# Side-chain changes at a nanobody interface with Arabidopsis MIRO3

The target was mitochondrial Rho GTPase 3 (MIRO3) from Arabidopsis thaliana, represented by this sequence: RKVVQCFVFGPKNAGKSALLNQFIGRSYDDDSNNNNGSTDEHYAVNMVKEPGVISDTDKTLVLKEVRIKDDGFMLSKEALAACDVAIFIYDSSDEYSWNRAVDMLAEVATIAKDSGYVFPCLMVAAKTDLDPFPVAIQESTRVTQDIGIDAPIPISSKLGDVSNLFRKILTAAEN

The starting binder was a nanobody (VHH): QLQLVESGGGLVQAGGSLRLSCTASEHTYMMGWFRQGPGKEREFVARISVHGGNTYYADSVKGRFTISRDNAKNTLYLQMNSLKSEDTAVYYCARSMSLHYANPSDYDSWGKGTRVTVSS

Residues are numbered sequentially along each chain, without an antibody numbering scheme. All structures were predicted, and every effect came from comparing computed interfaces rather than from measurement.

The site lay on two helical stretches of the target, N99 to D114 and E139 to I147. The nanobody's second binding loop, CDR2, gathered around target D103 and also reached N99 and E107. CDR3 lay further along the same helix, around target A109, T110 and K113, while Y29 in CDR1 met target R142 and D146 on the other helix. Each mutant carried one change and was compared with the template, meaning the best design up to that point.

## CDR2 around target D103 and E107

The S49Y mutant underperformed the starting design in silico. Binder S49 had rested against target D103 and formed a hydrogen bond with it, whereas the tyrosine version could not be placed reliably on the target. Tyrosine keeps a hydroxyl but carries it at the end of a large ring, probably too far out for such a close contact. Serine stayed.

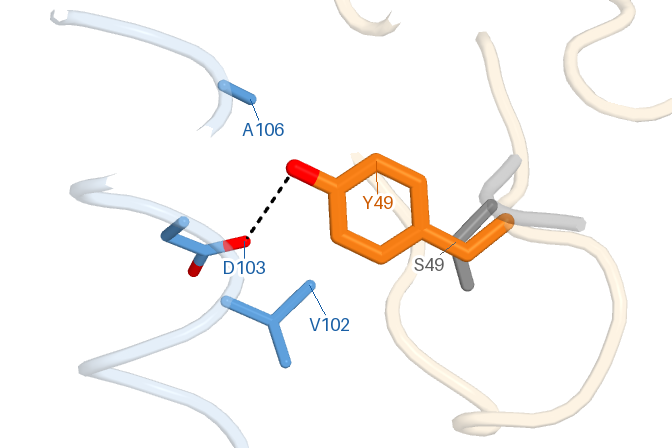
S49Y near target V102, D103 and A106, with the old binder laid onto the new pose, the old side chain in gray, the new one in orange and target residues in blue. Here and below, any dashes link polar atoms that lie close in one sampled model; the text follows the consensus of the predictions, so the two can differ.

With G52D, the nanobody was expected to be a much weaker binder. Binder G52 had only grazed target D103, and the mutant had no dependable binding pose. Aspartate would bring one negative charge close to another, and it would also remove the backbone freedom that glycine gives a turn. Either could have contributed, and the change was dropped.

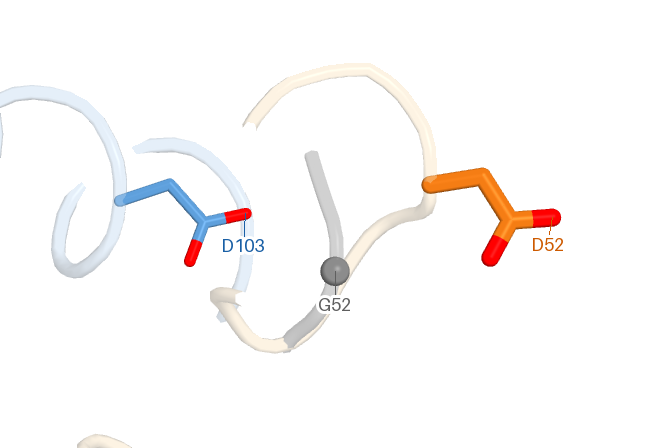
G52D shown with target D103.

N54Q performed about as well as the template in silico. Binder N54 had formed a hydrogen bond with target E107. Glutamine, which has the same amide on a longer arm, kept that bond and added contact with target F73 and E107. The extra contact brought no clear predicted benefit, so the template was unchanged.

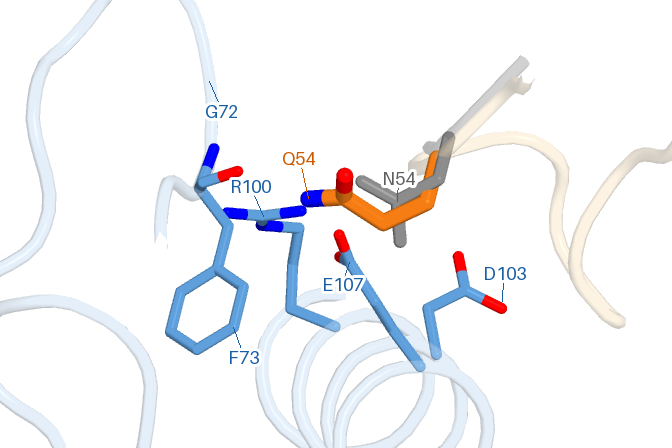
N54Q among target G72, F73, R100, D103 and E107.

At the same position, N54S outperformed the template in silico. Serine also formed a hydrogen bond with target E107 and sat snugly against it. Because glutamine had made both kinds of contact too, these alone did not explain the gain, although a short side chain may have been easier to hold in place. S54 was carried forward.

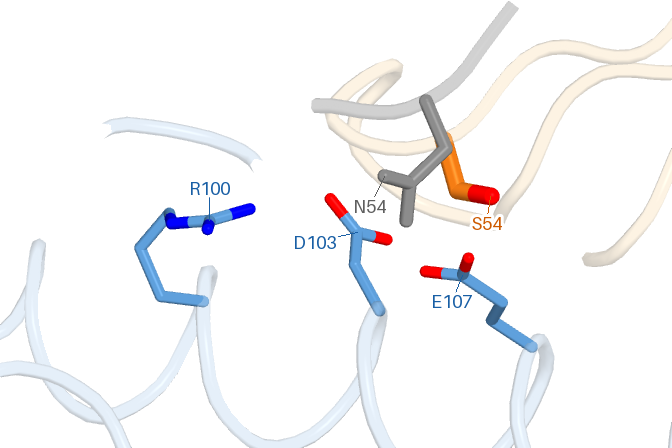
N54S beside target R100, D103 and E107.

## CDR3 beside target T110 and D114

A102M was expected to give a far weaker binder than the S54 template. Binder A102 had made only marginal contact with target T110 and D114, and with methionine the prediction did not settle on a trustworthy complex. A long, nonpolar side chain was probably a poor match for a narrow space beside a hydroxyl and a carboxylate. The mutant was set aside.

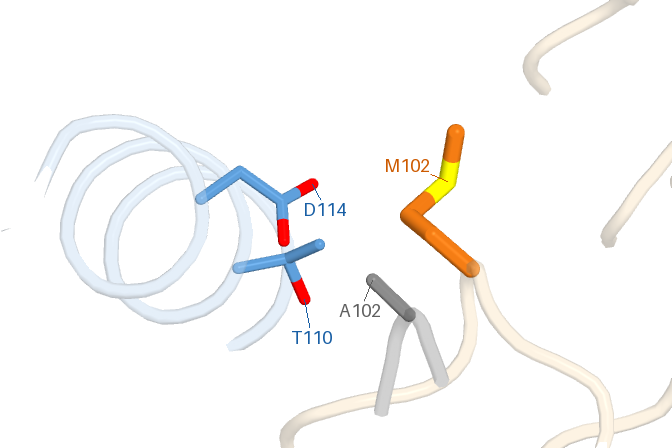
A102M with target T110 and D114.

The A102S mutant outperformed the template in silico by a wide margin. Serine added only a hydroxyl to alanine, yet it formed hydrogen bonds with both target T110 and D114. Its neighbors adjusted as well. Binder L99 gained a backbone-to-backbone hydrogen bond with target T110, and binder H100 left target A109 to lie against T110 and bond with D114. In CDR2, S54 lost its hydrogen bond to target E107.

The likely lesson was that a small polar group could satisfy nearby partners without crowding them, and that the new network outweighed the losses. The template now carried N54S and A102S.

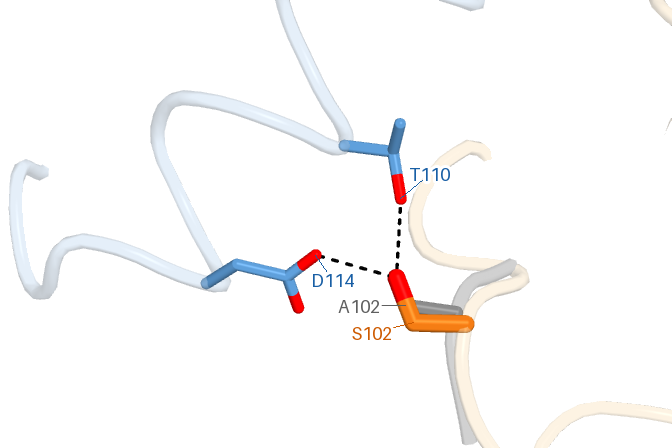
A102S with target T110 and D114.

## CDR1 along the helix from E139 to I147

Y29P yielded what was expected to be a weaker binder. In the template, binder Y29 lay across target V143, D146 and I147 and formed hydrogen bonds with R142 and D146. Proline still touched D146 and I147 but lost V143 and both bonds.

Elsewhere, binder M30 shifted from target A106 to I147, and binder H51 gained a hydrogen bond to target E139. Binder L99 picked up target I147 while losing its backbone bond to T110. The new contacts apparently did not make up for the missing ring and hydroxyl, and Y29 was retained.

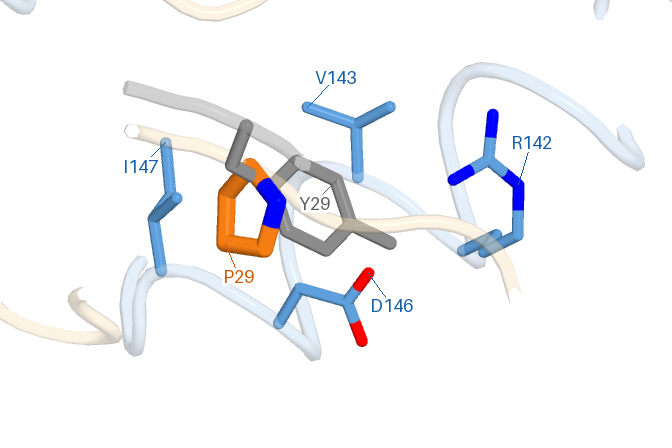
Y29P against target R142, V143, D146 and I147.

H27Q made essentially no difference in silico. Binder H27 had leaned on target R142, and glutamine formed a hydrogen bond with it instead. Binder S54 also regained its bond to target E107, and binder L99 touched target I147. The new arrangement seemed to be worth about as much as the old, so the template kept histidine.

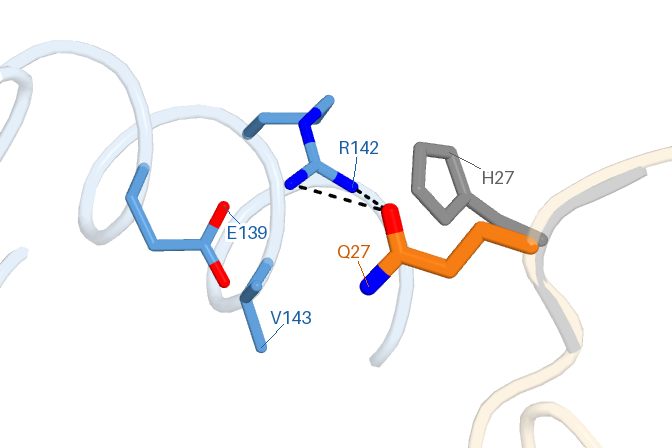
H27Q near target E139, R142 and V143.

The H27E mutant came out level with the template in silico. Glutamate formed a salt bridge with target R142, and the bond between binder S54 and target E107 returned. An exposed salt bridge often gains little because both partners give up contact with water, and the nearby target E139 may also have disfavored another acid. This change was not adopted.

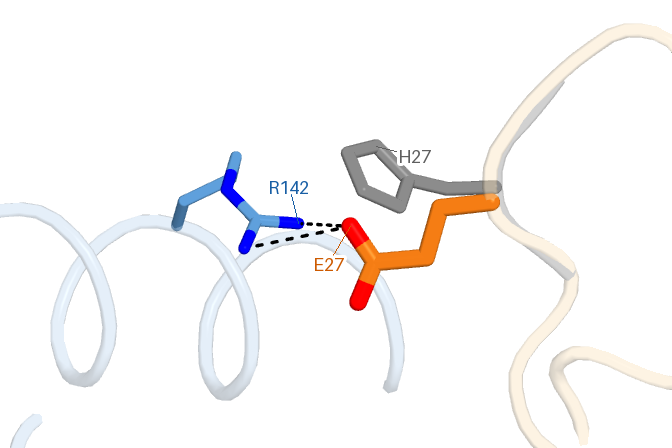
H27E beside target R142.

## CDR1 and CDR2 across the two helices

G52A underperformed the template severely in silico. In this template, the backbone of binder G52 formed a hydrogen bond with target D103, and adding a single methyl group left the nanobody without a credible pose. Since alanine is neutral, charge repulsion could not account for both substitutions tried here. More likely, the turn needed glycine's small size or its unusual backbone angles. G52 remained.

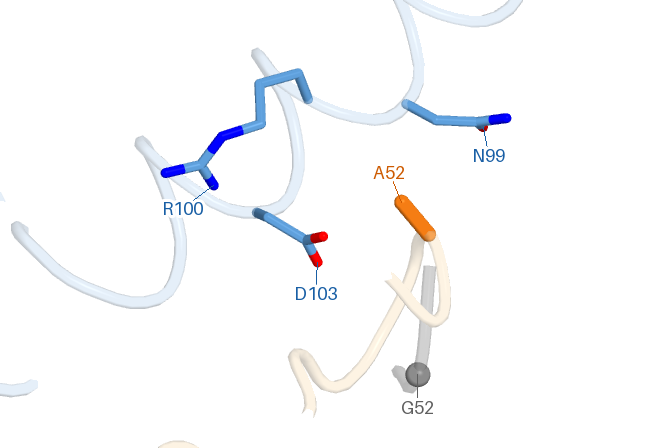
G52A near target N99, R100 and D103, with the old binder laid onto the new pose.

With H27R, the nanobody was expected to be a stronger binder. Where histidine had simply rested on target R142, arginine formed a salt bridge with target E139, although this put its positive charge close to that of R142. Binder Y29 lost its hydrogen bond to target R142, and binder S54 recovered its bond to target E107.

That recovery had also occurred with H27Q and H27E without benefit, which made the bridge to E139 the more plausible source of the gain. R27 joined S54 and S102 in the template.

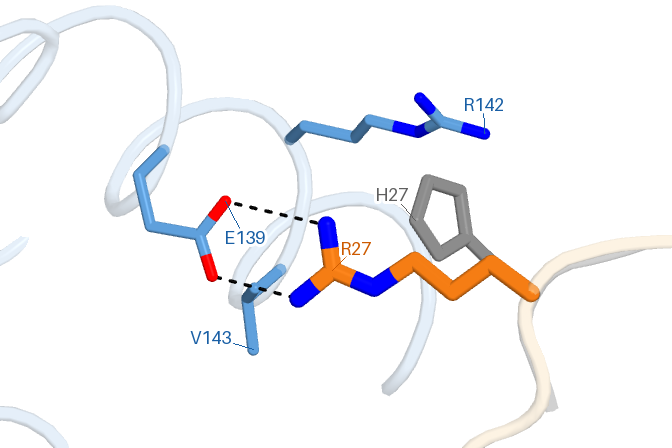
H27R with target E139, R142 and V143.

S49H fell far short of this template in silico. Binder S49 had still been tucked against target D103 and hydrogen-bonded to it, while histidine gave no reliable docking arrangement. Histidine and tyrosine can both form hydrogen bonds, so their shared bulk was the more probable problem at this position. Serine was kept.

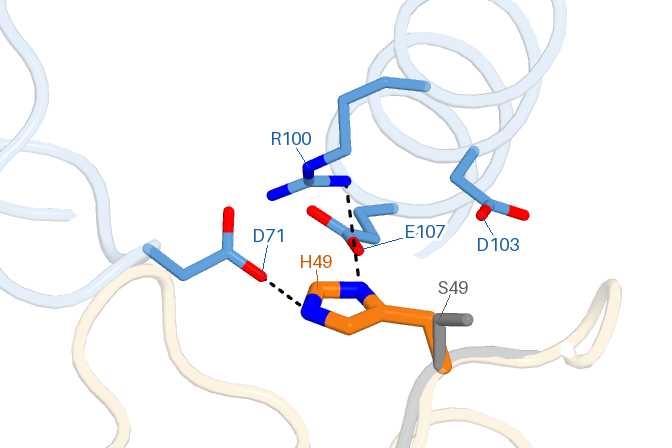
S49H near target D71, R100, D103 and E107, with the old binder superimposed on the new pose.

The Y29K mutant was expected to be a much weaker binder. Binder Y29 had covered target V143, D146 and I147 and formed a hydrogen bond with D146. With lysine, the nanobody's placement was too uncertain for any new contacts to be interpreted. Lysine could in principle pair with an aspartate, but its thin, charged chain was probably a poor cover for valine and isoleucine. The template retained tyrosine.

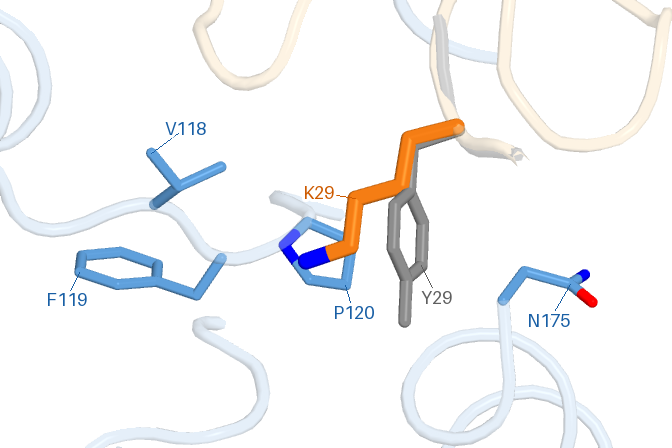
Y29K with target V118, F119, P120 and N175, with the old binder laid onto the new pose.

R27N underperformed the template in silico. The short, neutral asparagine gave up the salt bridge to target E139 and scarcely reached R142. Binder Y29 regained its hydrogen bond to target R142, and binder H51 came to rest on target V102. Neither these contacts nor relief from the like charge appeared to compensate, which supported a useful role for the bridge. R27 stayed.

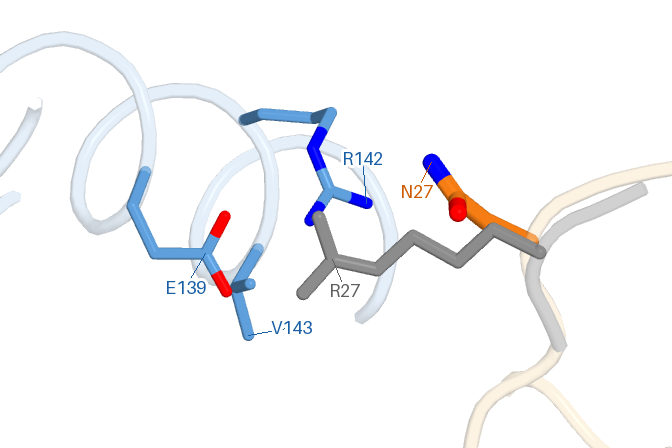
R27N near target E139, R142 and V143.

## The whole interface

The best design combined H27R, N54S and A102S. It far outperformed the starting nanobody in silico, and its interface was predicted with confidence.

Its sequence was: QLQLVESGGGLVQAGGSLRLSCTASERTYMMGWFRQGPGKEREFVARISVHGGSTYYADSVKGRFTISRDNAKNTLYLQMNSLKSEDTAVYYCARSMSLHYSNPSDYDSWGKGTRVTVSS

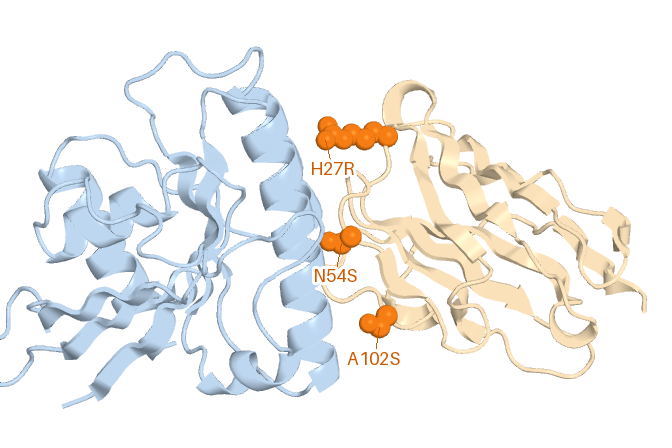
The whole final complex, with the target in pale blue, the binder in pale orange and the side chains changed by H27R, N54S and A102S as orange spheres.

Along the target helix from N99 to D114, the predictions favored small polar side chains facing the acidic residues: binder S49 at D103, S54 at E107, and especially S102 between T110 and D114. Backbone hydrogen bonds from binder V50 through G53 surrounded target D103, with glycine preferred at position 52. Binder M30, L99, H100 and Y101 supplied packing along this helix, and binder R47 formed a salt bridge with target D114, although these five positions were never varied.

On the other helix, the predictions favored tyrosine at binder position 29, covering target V143 and I147 while bonding to D146. At position 27 they preferred a long, positive side chain able to reach target E139. The changes they disfavored were rings at 49, even a small side chain at 52, proline or lysine at 29, and a long nonpolar side chain at 102.